Interviewer: The target is the bacterial phosphomevalonate dehydratase small subunit-like domain-containing protein.

Target sequence: MGRKIKGRGAVGGIAKGFAMVSEETIQGWSGIDEETGLIMEIGHPFEGKSIIGSILIISGGKGSNGWSCHFHAAKMSGKAPAGMVFPKIDSRTGVAAVVTGVPTVTDLEENVFELVKTGDYVLVNGDEGYIEILESGEEANG

Starting minibinder: NRIILVFQIELAREYLSHLFSKGAGEVFPEISPEDLTDEVLSDFLSRNGIYSFRDMIRFLRRNIRRFPQYRRIFETYIETARQMIEFLRRNQ

The predicted pose of the binder on its target:
């Protein structure tokens, strides 16, 4: 029953996980705790939430004091997302995708923020360049 | 090219941050780990003749010869630079 949303594979591989979806950017500096995998950015929709093993779907990163290195440190600590989806790639998200090596899809042909919700179970296929909604997160506590 | 430069600055920040996190600051003693701004990193790239990711690969190979004890870090970023070349080609 999966709906596929086609895009471009930025980093290869296949990952599955529960989606964390936000149009908001994430602060790199002080916004991510690499030791816990928690988002620490005050006021962000994911504040206090864990990115570990997730399919992270966000518009990008922000901040001038590094971004990719915080995701890389999280990866080295075992606290990174399992895969990533960005509508567009920039220097922050592109380097983060490459250094973490997690499967990443970008340039989606449809508006992912309208089609995927936090809690959906999602497959990211960076080899073929698509994501697939495997299960809708219809009430996370079923 | 300005687009390529911003990717190189972000990767340079990643590289230098990794060196400092492993106590390898002696590789670039003139650089402060608290001051890795875009301006400092742009100057770092320019002073080291890094105008492409291929330049970065050559530069990192030279680092291996000068500081073999940190070879694993340099090899990580050589491979990353190769991946960045392919990534940019695919994602122009």
């Amino acid at each position: 029953m999966g709906r596929k949303i086609k895009g471009r594979g930025a980093v290869g591989g296949i990952a599955k996980g529960f989606a964390m979806v936000s149009e908001e950017t994430i602060q790199g500096w002080s916004g991510i705790d690499e030791e816990t995998g928690l988002i620490m950015e005050i006021g962000h929709p994911f504040e206090g939430k864990s990115i570990i093993g997730s399919i992270l779907i966000i518009s990008g990163g922000k901040g001038s004091n590094g971004w990719s290195c915080h995701f890389h440190a999280a990866k080295m600590s075992g606290k990174a997302p399992a895969g990533m989806v960005f509508p567009k790639i920039d220097s922050r998200t592109g380097v983060a995708a490459v250094v973490t090596g997690v499967p990443t899809v970008t340039d989606l042909e449809e508006n992912v923020f309208e089609l995927v919700k936090t809690g959906d179970y999602v497959l990211v296929n960076g080899d073929e360049g698509y994501i697939e909604i495997l299960e809708s997160g219809e009430e996370a506590n079923g | 090219n300005r687009i390529i430069l911003v990717f190189q600055i972000e990767l340079a920040r990643e590289y230098l941050s990794h060196l400092f996190s492993k106590g390898a600051g002696e590789v670039f003693p003139e650089i402060s780990p608290e001051d890795l701004t875009d301006e400092v990193l742009s100057d770092f790239l320019s002073r080291n003749g890094i105008y492409s990711f291929r330049d970065m690969i050559r530069f990192l190979r030279r680092n291996i010869r000068r500081f073999p004890q940190y070879r694993r870090i340099f090899e990580t970023y050589i491979e990353t630079a190769r991946q960045m070349i392919e990534f940019l080609r695919r994602n122009q």

Designer: All structures and binding outcomes here are computed predictions, with nothing measured.

Interviewer: How does V6A/F7Y/T80Y fare compared with the starting design?

Designer: It is predicted to fare better and becomes the reference, the design that subsequent mutations build on. Binder Tyr7 keeps phenylalanine's packing against target Asp90 and Ser91 and adds a hydrogen bond to the Asp90 backbone, while Ala6 largely withdraws from Ser91. Where binder Thr80 only grazed target Val98 and Val99, Tyr80 rests against both and hydrogen-bonds to His72 and the Val99 backbone. Either tyrosine could help, but the three mutations share the result.

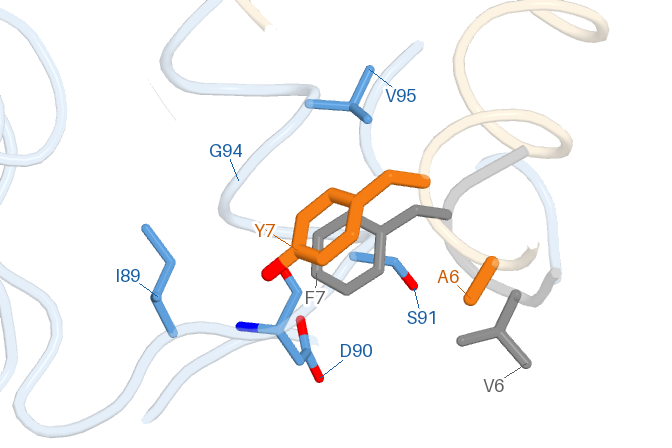
F7Y and V6A, with old side chains gray and new ones orange, beside target Asp90, Ser91 and Val95 in blue. The close-ups each come from a single predicted structure, whose polar contacts are dashed; the description keeps to bonds found in a majority of the models.

Interviewer: How does binding shift, if at all, with E14Y?

Designer: Predicted binding hardly shifts, so the reference stays. Binder Tyr14 touches the same target residues as glutamate, Ser68, Cys69, His72 and Val99, but loses its hydrogen bonds. Binder Glu10 gains one to Ser68, which may partly compensate.

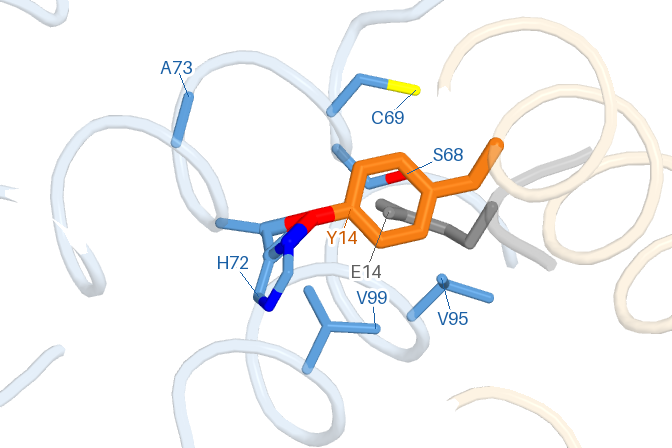
E14Y beside target Ser68, Cys69, His72 and Val99.

Interviewer: Does E10H/L11K/Y77R reduce the binder's affinity?

Designer: Yes, predicted affinity falls sharply. In the reference, binder Glu10 lies against target Ser91 and Val95, Leu11 brushes Val95 and Val99, and Tyr77 skims His72. The variant cannot be placed reliably, so its contacts are unknown. Putting lysine's charge near two valines is one possible cost.

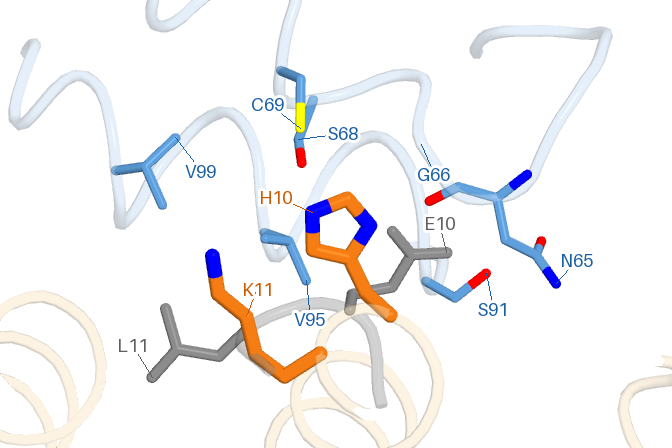
E10H and L11K near target Ser68, Ser91, Val95 and Val99.

Interviewer: Is R90H a stronger or weaker binder than the reference?

Designer: Neither, it is predicted to be about on par, and Arg90 stays. That binder residue hydrogen-bonds to target Arg8 and the backbones of Gly9 and Gly126, whereas histidine simply leans on Arg8. Elsewhere in the binder, Tyr80 and Phe87 lose some contacts while Glu10 gains bonds to target Ser68, so the changes may offset each other.

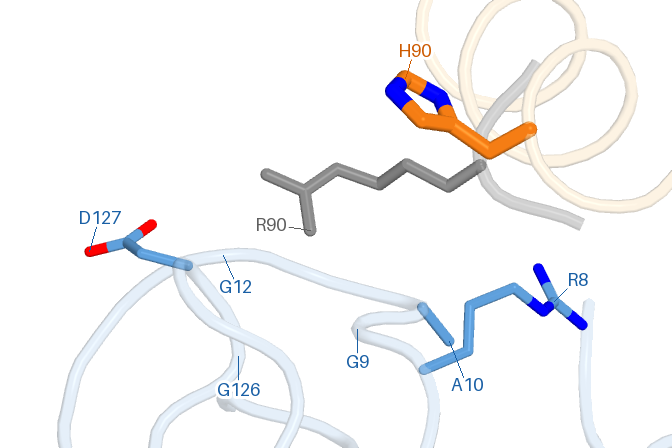
R90H beside target Arg8, Gly9 and Gly126.

Interviewer: How does Q83N fare against the target?

Designer: About equally in the prediction, leaving the reference unchanged. Glutamine and the shorter asparagine both just brush target Val98 from the binder's fourth helix, so there seems little to gain or lose.

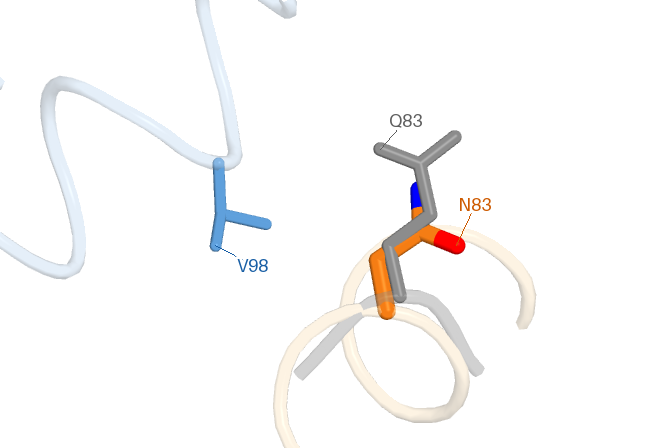
Q83N beside target Val98.

Interviewer: What shift in binding, if any, comes with Y7R/R90N?

Designer: A large predicted shift downward. The mutations remove the binder's ring against target Asp90 and Ser91 and its long arginine reaching Gly9 and Gly126. No dependable bound arrangement emerges. Since position 90 tolerates histidine, I suspect the lost ring, though asparagine could also contribute.

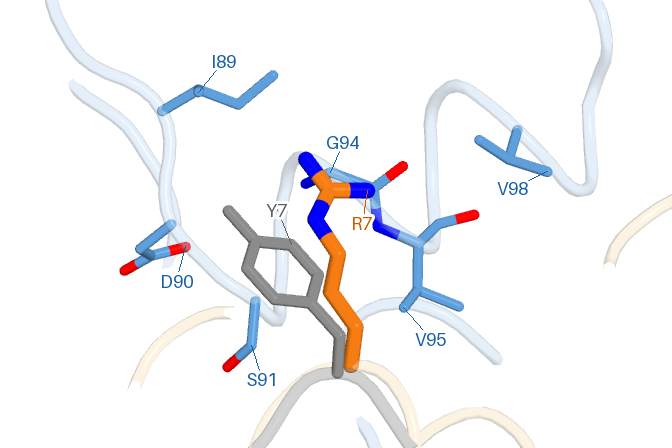
Y7R, laid onto the earlier design's pose, near target Asp90, Ser91 and Gly94.

Interviewer: Does E14V reduce affinity for the target?

Designer: No, predicted affinity increases greatly, and this becomes the reference. Binder Val14 gives up glutamate's hydrogen bonds but still nestles against target Ser68, Cys69 and His72. Nearby on the first helix, binder Arg13 now meets Cys69 and His18 meets His72. A compact, uncharged side chain probably suits this spot because burying a carboxylate can cost more than its hydrogen bonds repay.

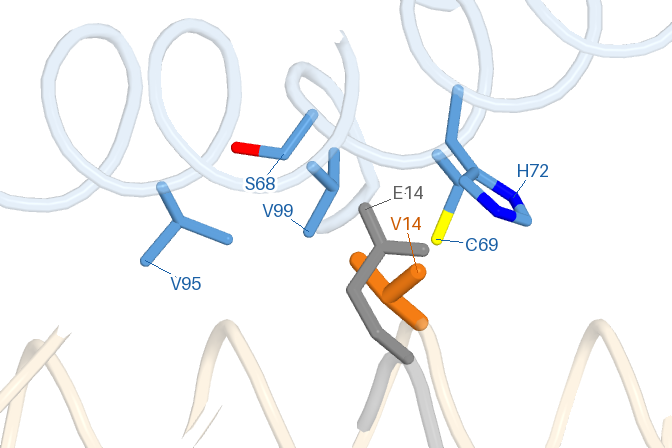
E14V beside target Ser68, Cys69 and His72.

Interviewer: Is E10Y/H18Y/N63L stronger or weaker than that reference?

Designer: Weaker, by prediction. Binder Tyr10 keeps contact with target Ser91, Arg92 and Val95 and reaches Asn65, but forfeits glutamate's hydrogen bonds to Ser68. Binder Tyr18 adds target Met76 to its His72 contact, and binder position 63 has no lasting contact either way. The lost bonds are a plausible cause, though not an isolated one.

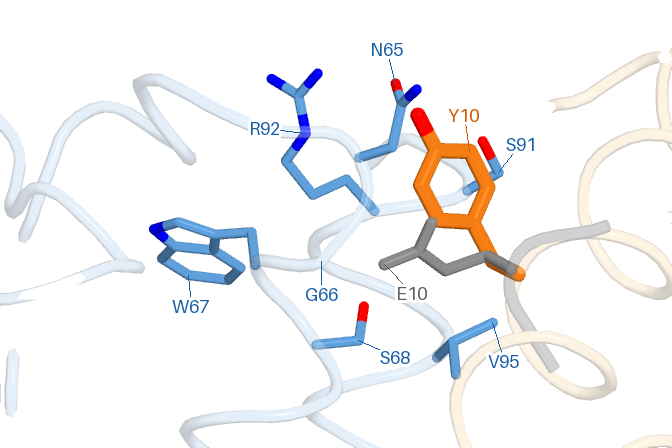
E10Y among target Asn65, Ser68, Ser91 and Arg92.

Interviewer: Could you describe how R13E/V14Q fares?

Designer: It is predicted to fare far worse, with no trustworthy placement on the target. In the reference, binder Arg13 lies along target Asn65 and Cys69, with Val14 beside it against Ser68, Cys69 and His72. Reversing one charge while making its neighbour longer and polar may disrupt this patch.

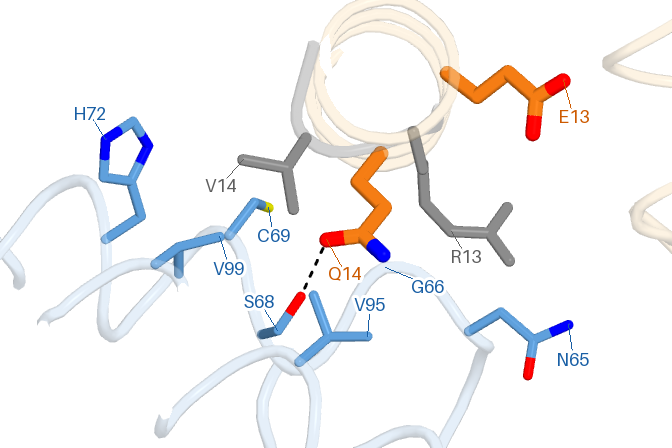
V14Q and R13E near target Asn65, Ser68, Cys69 and His72.

Interviewer: Does binding shift either way with Q83W?

Designer: It shifts downward in the prediction. Binder Trp83 settles against target Val11 and Val98, where glutamine scarcely reached Val98. The contacts don't explain the decline, but they show that extra hydrophobic contact need not improve a design.

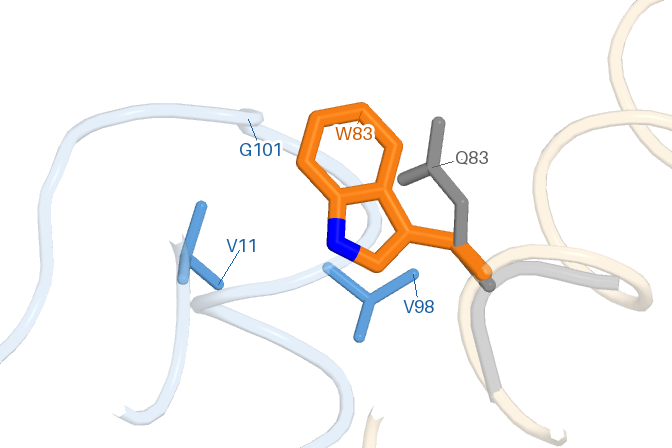
Q83W beside target Val11 and Val98.

Interviewer: Does Y7I/D38H/F87Y lower affinity?

Designer: Yes, computed affinity drops a long way. Binder Ile7 retains target Ser91 but loses the packing and hydrogen bond at Asp90. Binder Tyr87 keeps target Ala10, Ile89 and Gly94 but loses Val98. Also on the binder, His38 loses a glancing contact with target Asn65, and Met84 parts from target Val95. Thinner packing on both main binding helices may explain the drop.

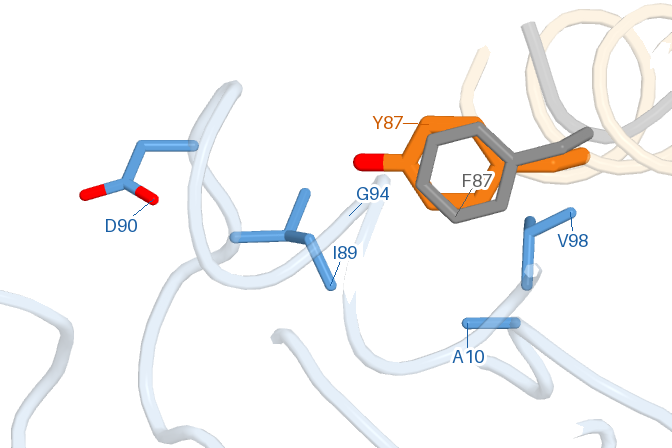
F87Y near target Ala10, Ile89, Gly94 and Val98.

Interviewer: Is L11F/Y80M/R90F a stronger or weaker binder?

Designer: It is expected to be weaker. Binder Met80 touches target Val98 and Val99 but lacks tyrosine's His72 contact and bond to the Val99 backbone. Binder Phe90 trades bonds to target Gly9 and Gly126 for packing against Arg8, while Phe11 only grazes Val95. Neither new side chain at 80 or 90 can donate a hydrogen bond, which may be the cost.

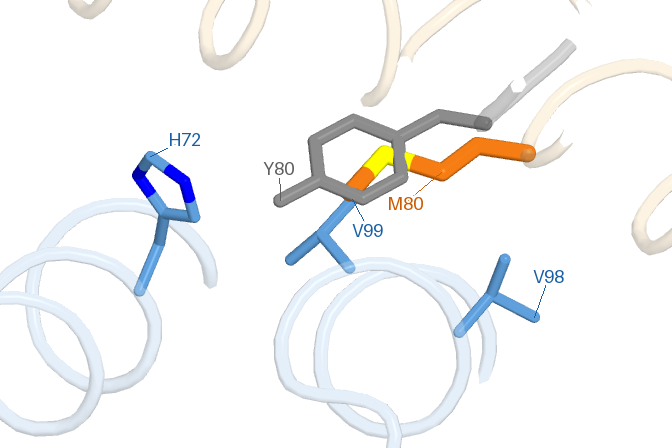
Y80M beside target His72, Val98 and Val99.

Interviewer: How does R13E/V14E compare with the reference?

Designer: It is predicted to fare far worse, and its bound position is uncertain. Two carboxylates replace the binder side chains facing target Asn65, Ser68, Cys69 and His72. An earlier reference has a defined interface with Glu14 and differs only in having Arg13, which suggests R13E does harm beyond the loss of valine.

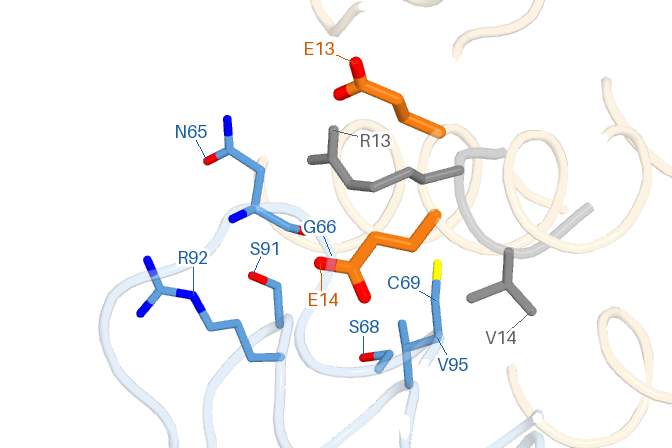
V14E and R13E, laid onto the earlier design's pose, near target Asn65, Ser68 and Cys69.

Interviewer: How does binding move, if at all, with E10D/L11A/D38E?

Designer: The modelled shift is downward. Binder Asp10 bonds to target Ser91 and the Arg92 backbone instead of Ser68, perhaps because it is a carbon too short to span the site. Binder Ala11 only skims target Val95, and Glu38 loses the faint touch on Asn65. Those mutations may contribute too.

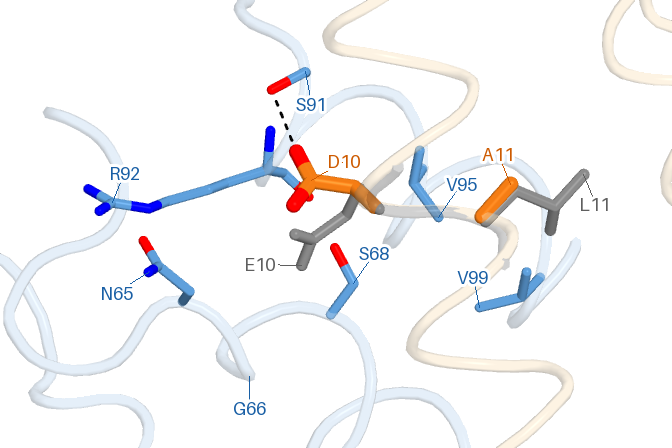
E10D and L11A near target Ser68, Ser91, Arg92 and Val95.

Interviewer: Does V14T/Y77S reduce affinity?

Designer: No, predicted affinity increases, making this the reference. Binder Thr14 has valine's compact, branched shape plus a hydroxyl. It hydrogen-bonds to the target's Cys69 backbone and sits against Cys69, His72 and Val99, leaving Ser68. Binder Ser77 gives up tyrosine's slight touch on His72, while binder Leu11 and Asn91 gain packing against target Val95 and Ala10, respectively. The new bond is an appealing explanation, but Y77S may share the credit.

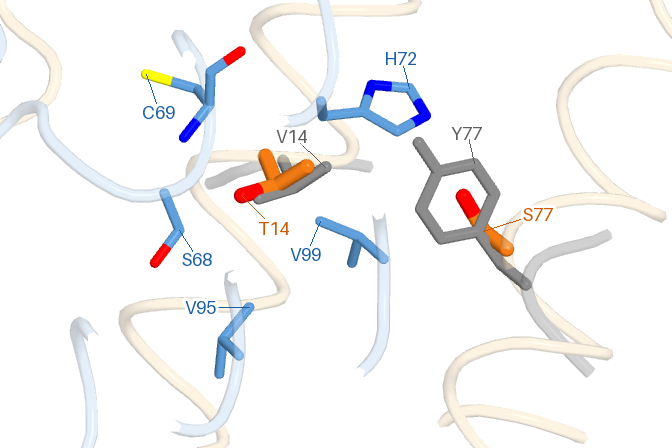
V14T and Y77S with target Cys69, His72 and Val99.

Interviewer: Is Y7F/R13H stronger or weaker than this reference?

Designer: Weaker, according to the prediction. Binder Phe7 still rests on target Asp90 and Ser91 but has no hydroxyl for the Asp90 backbone. Binder His13 keeps arginine's contact with target Asn65, adds a hydrogen bond there and touches Gly66. Binder Ile9 and Glu10 also gain contacts on that loop. These gains apparently fail to make up for losing the hydroxyl, the arginine or both.

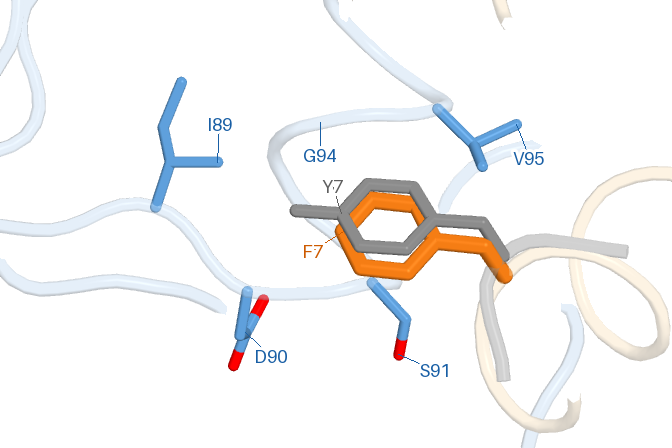
Y7F beside target Asp90, Ser91 and Gly94.

Interviewer: Which design ranks highest overall?

Designer: The one carrying V6A/F7Y/E14T/Y77S/T80Y. It is predicted to bind far better than the start, with a confidently modelled interface.

Its sequence: NRIILAYQIELARTYLSHLFSKGAGEVFPEISPEDLTDEVLSDFLSRNGIYSFRDMIRFLRRNIRRFPQYRRIFETSIEYARQMIEFLRRNQ

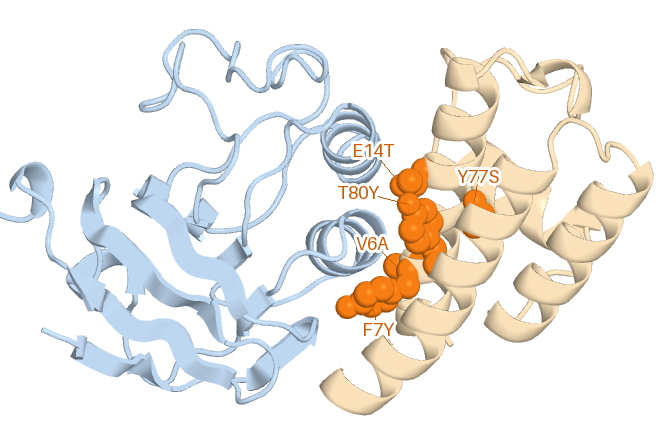
The final complex, with the target pale blue, the binder pale orange and side chains that differ from the start as orange spheres.

Interviewer: What does this target want from a binder?

Designer: The predictions favor an interface carried by the binder's first and fourth helices. On the first, they favor Tyr7 for packing and bonding at target Asp90, Glu10 for reaching target Ser68, and Arg13 beside target Asn65, with binder Leu11 and His18 adding packing. The clearest preference is for a small, branched, uncharged residue at position 14, valine or threonine.

On the fourth helix, they favor Tyr80 bridging target His72 and the Val99 backbone, and hydrophobic Met84 and Phe87 covering the target surface around Gly94, Val95 and Val98. Binder Arg90 and Asn91 supply hydrogen bonds to target Gly126 and Arg8, although histidine is tolerated at 90.

They disfavor glutamate at binder positions 13 and 14 and tryptophan at 83. Variants replacing Tyr7, Glu10 or Tyr80 also rank lower, though always alongside other mutations, so keeping those three is a reasonable but less certain preference.